# Fitting a nanobody to an MBL fold metallo-hydrolase

The nanobody covered a surface of loops and helices on an MBL fold metallo-hydrolase from Thermoproteota. The loops offered exposed backbone and aromatic rings, while the helices presented mostly charged side chains, many of them acidic, beside a small hydrophobic patch.

Target sequence: MPKYFLRFVLGVLDTNTYLVYDSDSLDAVVIDVGGDPSEVLDWVRRLDLRVHAVLATHGHFDHVLGAGAVRRALGVPLYMHRDDVQVAEETLSWYSRAFGGDVGKLEVDYALAGDCTLRFGSLELHVIHTTGHTPGSVSIYVPDLQALFSGDTLFAGTVGRTDLPGGSERALAESIRKIFRTLPLDTYVHPGHGPSTTLRRELRANPFVEDALAEGAGAQDLEKP

Starting nanobody: EVQLVESGGGLVQAGGSLRLSCAASGFTISNSLAYWYRQAPGKEREWVAAIRSDGSTLYADSVKGRFTISRDNSKNTVYLQMNSLKPEDTAVYYCNVHVNVGFFFQKAYWGQGTQVTVSS

The predicted pose of the binder on its target:
């Protein structure tokens, strides 16, 4: 089944919003709606997609600003890890004060509890709880794309900050180890910000990955994960 | 701009001690995750010790019980106290510090390294 995605850079923090779809079945999901979703909705219409869900990798405002609008416009449920529902409330409130916008109340239809598999027609999403940047951070693996939508856990050349409310450097390091323990090195990584990468590239060149893996292994050689 | 400068390396006899310093400027090290690494000639760089933002510490098995990582907030400096040194400890020692930056990510800074040579 040919699976594809489109990337949209949206909102005040240039968030990568992803439209993931099957070109044959037209099943689709939207991940991390970072701002005005008009272009996303236009592509949904142009491609005649059957969108099943909006998902947020975590609750920071810049990953949910447009989620409510997509939820309402398409009549689809919003998924988020339960540990970030309050993060979303608090950071959206901060956004409203800081930028003068009123984004309304965000309604989360399905509050996820941990690692799980979601099926939306032909789309299979492996949700991996990758806490550390926020308590409810998830990374979404799509096997048919060999792709991880990592949110703000893993970036090209770096990792998410851990010093904001609910963050944990210890948890982030364990989440990095979990990703490399669980997924093939040829996995593409599509982060919440910045360019795409691969797990192999990050293993070789990301100092935060090097540190997390060395710490967990007691300085073991990790060339054969 | 963050800058890290290591010092305290040198030549020492086996069984001796050295204290390495990693002085930071451009940020407060008290909340930073810091590491010491070392690299011997012809070998890959290896992790030695870490100190976390909460002050907890972790060590590689090869140095556990002999080396102590610490942080002095008043001097904005991370230390590696190396006791009972062995010729196998001969390496360039590097300080690595993680800094939270911008709205969402971290940046890693490395020092230039300091040479430790342990003679028999």
């Amino acid at each position: 089944m040919p699976k594809y995605f489109l990337r949209f850079v949206l909102g005040v923090l240039d968030t990568n919003t992803y439209l993931v779809y099957d070109s044959d079945s037209l099943d689709a999901v939207v991940i991390d709606v970072g701002g005005d979703p008009s272009e996303v909705l236009d592509w949904v219409r142009r491609l005649d997609l059957r969108v099943h869900a909006v998902l947020a990798t975590h609750g920071h405002f810049d990953h949910v600003l447009g989620a409510g609008a997509v939820r309402r416009a398409l009549g689809v449920p919003l998924y988020m890890h339960r540990d970030d529902v309050q993060v979303a409330e608090e950071t959206l409130s901060w956004y409203s004060r800081a930028f003068g916008g009123d984004v309304g109340k965000l309604e989360v239809d399905y509050a996820l509890a941990g690692d799980c598999t979601l099926r939306f027609g032909s789309l299979e999403l492996h949700v991996i709880h990758t806490t550390g940047h926020t308590p409810g951070s998830v990374s979404i693996y799509v096997p048919d794309l060999q792709a991880l939508f990592s949110g703000d856990t893993l970036f090209a050349g770096t990792v998410g900050r851990t010093d904001l409310p609910g963050g944990s450097e210890r948890a982030l390091a364990e989440s990095i180890r979990k990703i490399f323990r669980t997924l093939p090195l040829d996995t593409y990584v599509h982060p919440g910000h910045g360019p795409s990468t691969t797990l192999r590239r990050e293993l070789r060149a990301n100092p935060f990955v090097e540190d997390a893996l060395a710490e967990g292994a007691g300085a073991q050689d990790l060339e054969k994960p | 701009e963050v800058q890290l400068v290591e010092s305290g390396g040198g030549l020492v006899q086996a069984g001796g001690s050295l204290r390495l310093s990693c002085a930071a400027s451009g940020f407060t090290i008290s909340n930073s995750l810091a590491y010491w690494y070392r690299q011997a000639p012809g070998k890959e760089r290896e992790w030695v010790a870490a100190i976390r933002s909460d002050g907890s510490t972790l060590y590689a098995d090869s140095v556990k019980g002999r080396f102590t990582i610490s942080r002095d907030n008043s001097k904005n400096t991370v230390y590696l106290q190396m006791n009972s040194l062995k010729p196998e400890d001969t390496a360039v020692y590097y300080c690595n510090v993680h800094v939270n930056v911008g709205f969402f990510f971290q940046k890693a800074y490395w020092g230039q390294g300091t040479q430790v040579t342990v003679s028999s």

All structures and outcomes here were computed, and none was measured in a laboratory. Residues are numbered sequentially along each chain, without an antibody numbering scheme. Each candidate was made from the incumbent, the best design so far, and compared with it.

## CDR3 and the flanking contacts

The first candidate carried F104Y. In the binder's CDR3, Phe104 rested against target Phe155 and His193 and shared a backbone hydrogen bond with Arg161. With F104Y, the predicted association of the binder with the target improved. Tyr104 made the same contacts, so they did not explain the benefit of the added hydroxyl. This candidate became the incumbent.

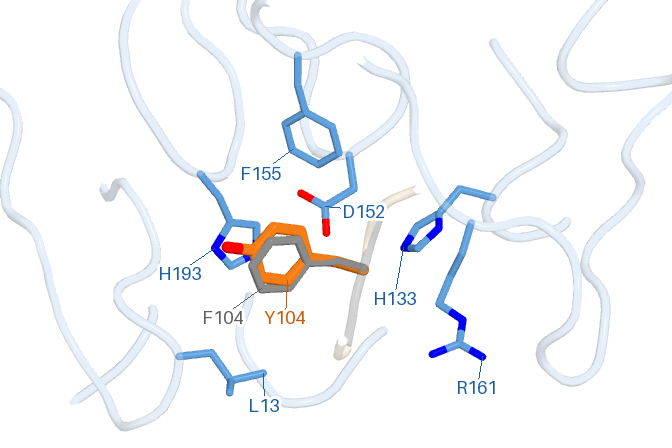
F104Y is shown near target Phe155, Arg161 and His193, with the old side chain gray, the new one orange and target residues blue. Dashes in these pictures mark polar contacts in a single prediction; the text goes by what most predictions agree on, which may be fewer bonds.

Next came R52Y + K107E. Binder Arg52 formed a salt bridge with target Glu215 but lay against the like-charged Arg170, while binder Lys107 only grazed target Thr158 and Phe208. With these swaps, the modelled complex seemed more tightly bound, and both were kept.

Tyr52 lay against target Arg170 and Glu215, hydrogen bonding to the latter, and binder Trp47 also reached Glu215. Glu107 merely brushed target Phe208. Relief of charge repulsion at position 52 was a plausible cause, although the swaps were not tested apart.

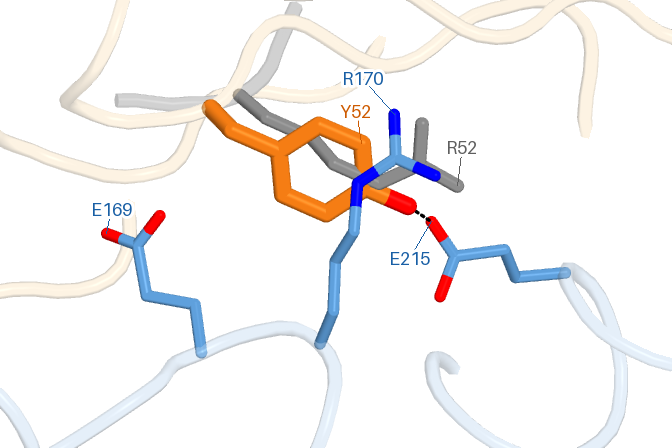
R52Y is shown with target Glu169, Arg170 and Glu215.

Y35L + N100L changed Tyr35, which leaned on target Asp211, and Asn100, which touched target Arg161 and Asp163 and hydrogen bonded to the Thr162 backbone. The computed verdict was greatly reduced binding, so the incumbent stayed. The candidate could not be placed reliably on the target, leaving its contacts unknown. Leucine side chains cannot form hydrogen bonds and may have suited these polar surroundings poorly.

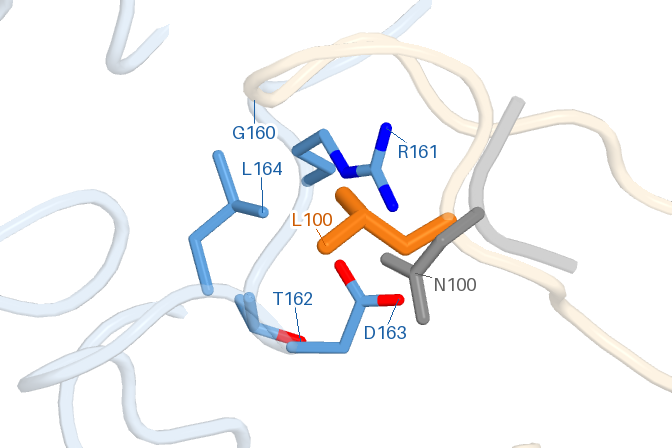
N100L, overlaid on the earlier design's pose, is shown with target Arg161, Thr162 and Asp163.

H98Q + V101T + Q106K fell entirely within CDR3. His98 touched target Phe208 and hydrogen bonded to Asp211, and Val101 skimmed target Arg161. Gln106 lay along target Val159, Gly160, Arg161 and Phe208, bonding through its backbone to Thr158 and Val159 and through its side chain to the Gly160 backbone. With these swaps, the association was predicted to improve, and all three were carried forward.

Gln98 kept the Phe208 contact and the Asp211 bond, though neither it nor binder Tyr37 still packed against that aspartate. Thr101 remained peripheral. Lys106 preserved its backbone bonds, while its side chain now bonded to target Thr162 in place of Gly160. That longer reach may have helped, but the credit belonged to the set.

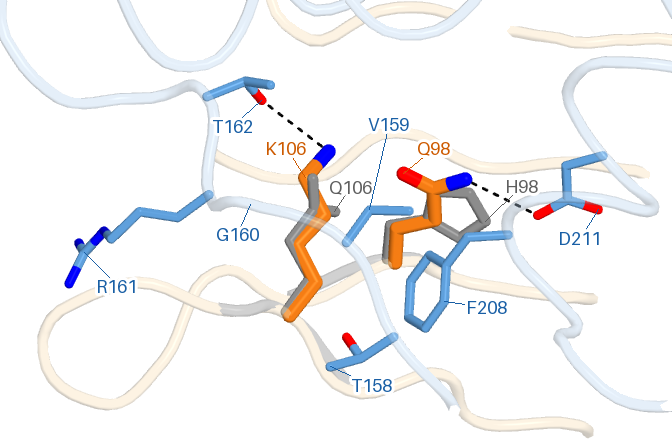
Q106K and H98Q are shown with target Thr158 through Thr162, Phe208 and Asp211.

Y104G removed the ring that lay against target Phe155 and His193. With Y104G, the modelled complex seemed more loosely bound, and Tyr104 was retained. Gly104 kept the backbone bond to target Arg161 but lost the ring's packing. New contacts elsewhere, from binder Trp47 to target Ala219 and binder Asp61 to target Gly218 and Gln220, apparently did not compensate. Glycine may also have made the loop more flexible.

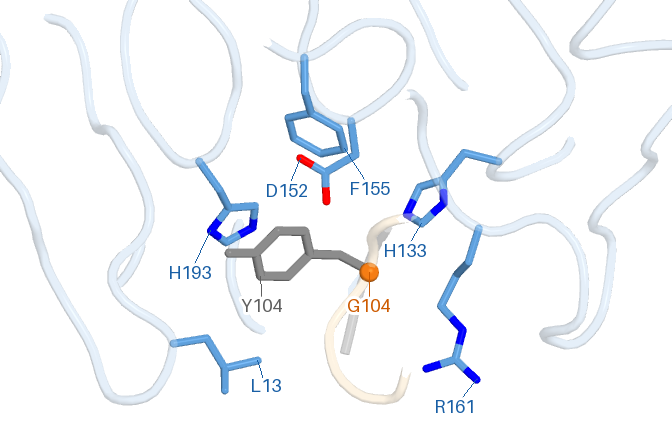
Y104G is shown with target Phe155, Arg161 and His193.

## CDR1 and CDR2 against the helices

In Y35K + S53H + A108L, the outgoing Tyr35 touched target Asp211 and, in this incumbent, hydrogen bonded to Glu215. Ser53 bonded to target Glu169 through both backbone and side chain, and Ala108 sat on target Pro207 and Phe208. The predicted verdict was reduced binding, and the candidate was dropped.

Lys35 formed salt bridges with target Asp211 and Glu215. His53 still bonded to Glu169 but lost the backbone bond, and Leu108 kept alanine's partners. Elsewhere, contacts appeared with target Ala219 and Leu222, while binder Arg45 lost its salt bridge to target Glu210. The swaps may together have shifted how the binder sat.

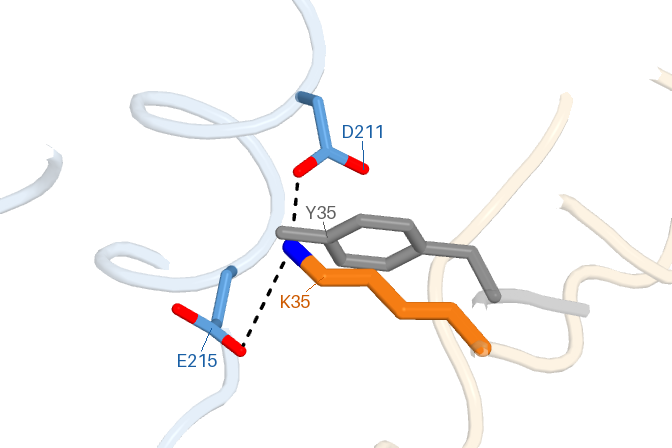
Y35K is shown with target Asp211 and Glu215.

Y52T + T57Y + L58H reworked CDR2. Tyr52 spanned target Arg170 and Glu215, Thr57 scarcely reached that arginine, and Leu58 rested on that glutamate. With these swaps, the predicted association deteriorated, and none was kept. Thr52 only grazed target Glu169, Tyr57 found no lasting partner, and His58 stayed on Glu215 while adding a hydrogen bond to Arg170. Losing the reach of Tyr52 plausibly outweighed the new bond.

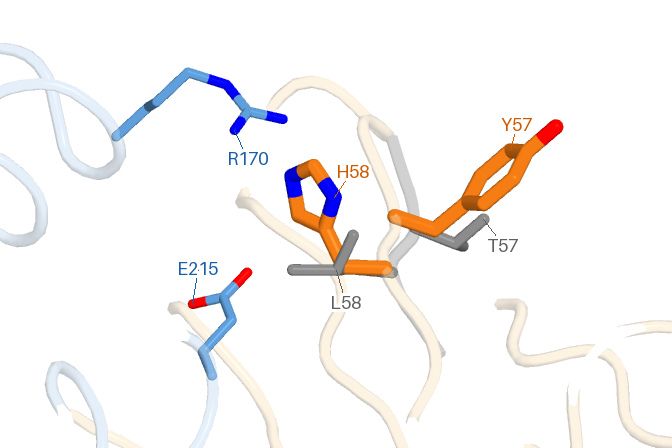
L58H and T57Y are shown with target Arg170 and Glu215.

Y35R + S53G + S56N replaced three hydrogen bonding side chains: Tyr35 bonded to target Glu215, Ser53 to target Glu169 and Ser56 to target Arg170. With this set, the modelled complex seemed far more loosely bound, and the incumbent stood.

Arg35 made salt bridges to target Asp211 and Glu215, Gly53 retained only its backbone bond, and Asn56 hardly met Arg170. Binder Ala108 also came away from target Pro207. Lost hydrogen bonds and an awkwardly fitting arginine could both have contributed.

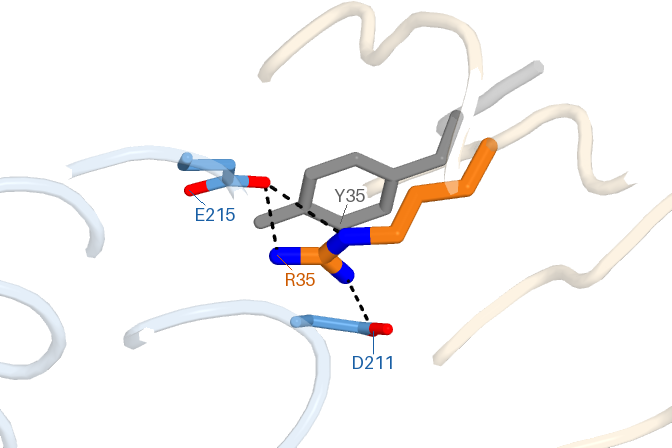
Y35R is shown with target Asp211 and Glu215.

## Across the target's loops and helices

F105Y + K106M altered Phe105, which lay on target Phe155 and Thr158, and Lys106, which ran along the target loop to bond with Thr162. The computed verdict was sharply reduced binding, and both swaps were discarded.

Tyr105 kept the same partners. Met106 held its backbone bonds and still touched target Arg161 and Phe208, but lost the Thr162 bond and the packing along Val159, Gly160 and Thr162. This suggested that the loop suited a polar tip at position 106, although a cost from the Tyr105 hydroxyl could not be excluded.

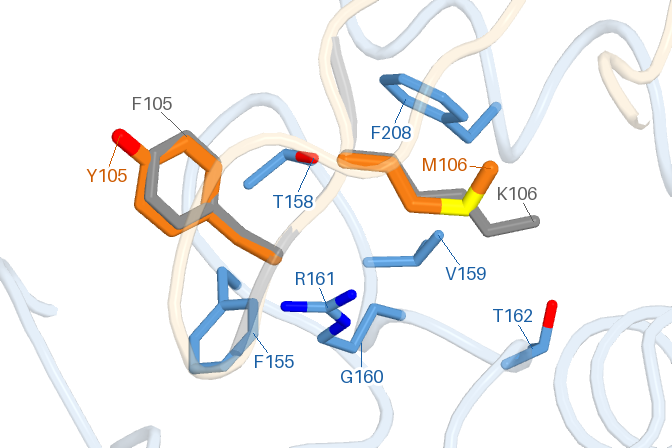
K106M and F105Y are shown with target Phe155, Thr158 through Thr162, and Phe208.

Y52R + Y104F restored two starting residues, replacing the tyrosine at target Arg170 and Glu215 and the one at target Phe155 and His193. With these swaps, the predicted association deteriorated greatly, so both tyrosines stayed.

Arg52 again met the positive charge of target Arg170, now without its salt bridge, and binder Tyr35 lost its bond to target Glu215. Phe104 matched the contacts of tyrosine. Repulsion was a likely contributor, though the first candidate had shown that position 104 mattered too.

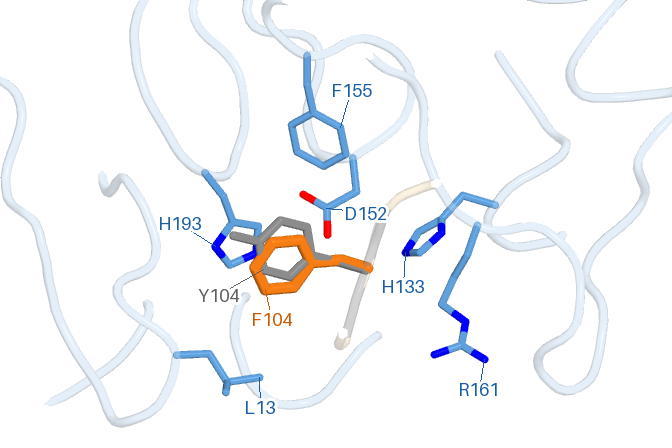
Y104F is shown with target Phe155, Arg161 and His193.

N31S + Y52K + N100L involved Asn31, which had no stable target contact, Tyr52 at target Arg170 and Glu215, and Asn100, bonded to the backbone of target Thr162. With these swaps, the modelled complex seemed much more loosely bound, and the candidate was set aside.

Ser31 remained uninvolved, Lys52 formed a salt bridge with Glu215, and Leu100 touched target Arg161 and Asp163 without the Thr162 bond. Binder Trp47 also left Glu215, and binder Ser53 lost its backbone bond to target Glu169. Both candidates containing N100L had fared badly, hinting that the asparagine's bond mattered, but neither isolated that swap.

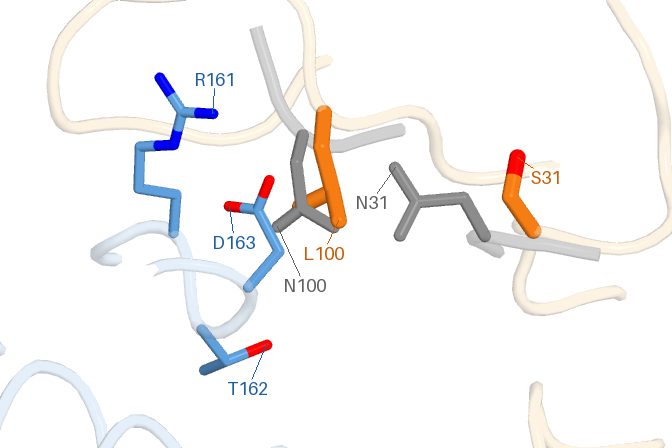
N100L and N31S are shown with target Arg161, Thr162 and Asp163.

## The charged helical surface

S56T added a methyl group to Ser56, which hydrogen bonded to target Arg170. The predicted verdict was essentially unchanged binding, and the incumbent remained. Thr56 lost the bond and only brushed target Arg170, Glu223, Lys224 and Pro225. The serine's bond therefore seemed to contribute little, unless these faint contacts offset its loss.

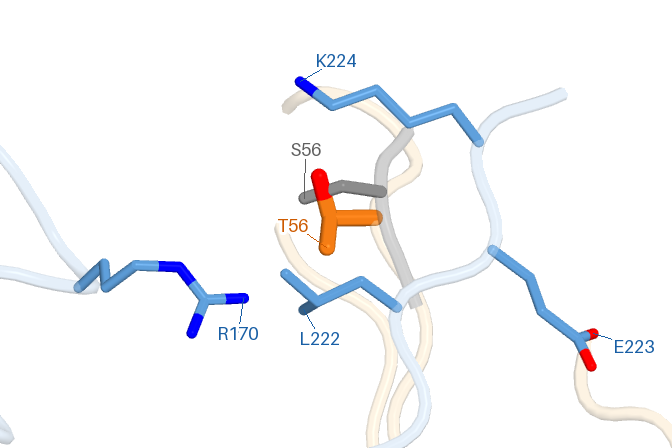
S56T is shown with target Arg170, Leu222, Glu223 and Lys224.

Y35R was then tried alone, replacing the ring that lay against target Asp211 and Glu215 and bonded to the latter. With Y35R, the computed association deteriorated steeply, and tyrosine was retained.

Arg35 again formed salt bridges with both acids, and binder Ala108 again lost target Pro207. This swap was thus enough for a large predicted loss despite the complementary charges. Charged groups pay to shed water, and these salt bridges may not have repaid that cost or replaced the fit of a flat ring.

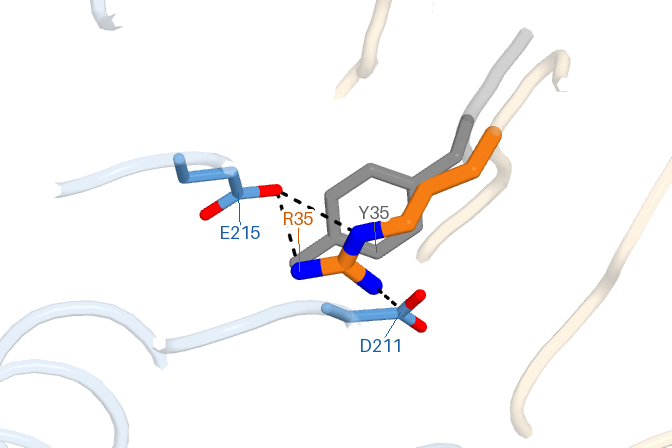
The single swap Y35R is shown with target Asp211 and Glu215.

L58F + Q98M changed Leu58, which rested on target Glu215, and Gln98, which touched target Phe208 and bonded to Asp211. With this pair, the modelled complex seemed far more loosely bound, and neither swap was adopted. Phe58 added contact with target Arg170, while Met98 lay on target Pro207 and Phe208 but gave up the Asp211 bond. Depriving that acid of a partner may have been costly, as may the extra bulk at position 58.

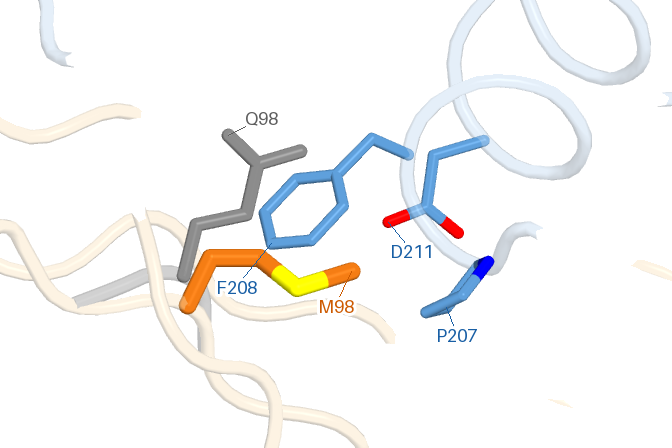
Q98M is shown with target Pro207, Phe208 and Asp211.

L33A shortened Leu33, a CDR1 residue that leaned on target Glu169. The computed verdict was about the same binding, so the incumbent was kept. Ala33 scarcely reached Glu169, while binder Leu58 and Tyr59 picked up target Leu222 and Glu223, respectively. Either the leucine's contact was dispensable or these additions made up for it.

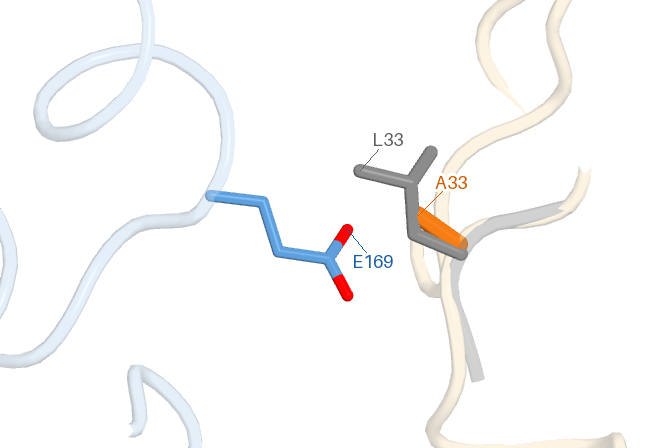
L33A is shown with target Glu169.

## The whole interface

The best design carried R52Y + H98Q + V101T + F104Y + Q106K + K107E. It was predicted to bind far better than the starting nanobody, and its interface was modelled with confidence.

Final nanobody: EVQLVESGGGLVQAGGSLRLSCAASGFTISNSLAYWYRQAPGKEREWVAAIYSDGSTLYADSVKGRFTISRDNSKNTVYLQMNSLKPEDTAVYYCNVQVNTGFYFKEAYWGQGTQVTVSS

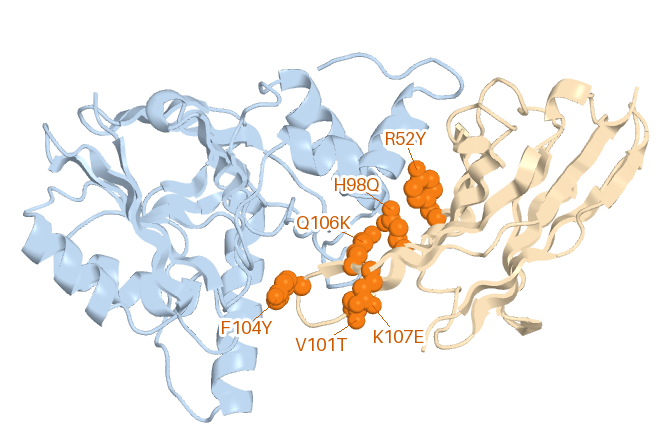
The final complex is shown with the target pale blue, the binder pale orange and the side chains that differ from the start as orange spheres.

Along the target's loops, the predictions favored a CDR3 that bonded through its backbone to target Thr158, Val159 and Arg161. They favored a ring at binder position 104, preferably tyrosine, against target Phe155 and His193, with binder Phe105 alongside. The preferred designs also had polar side chains placed for hydrogen bonds: Gln98 to target Asp211, and Asn100 and Lys106 to target Thr162. Nonpolar replacements at those three positions accompanied large predicted losses, though always together with other swaps.

On the helices, the predictions favored tyrosines at binder positions 35 and 52, each combining packing with a hydrogen bond to target Glu215. Positions 33 and 56 tolerated the single swaps tried. The main thing to avoid was arginine or lysine at 35 or 52, most clearly arginine at 35: even on this acidic surface, designs with neutral, hydrogen bonding rings were predicted to bind better than those with salt bridges in their place.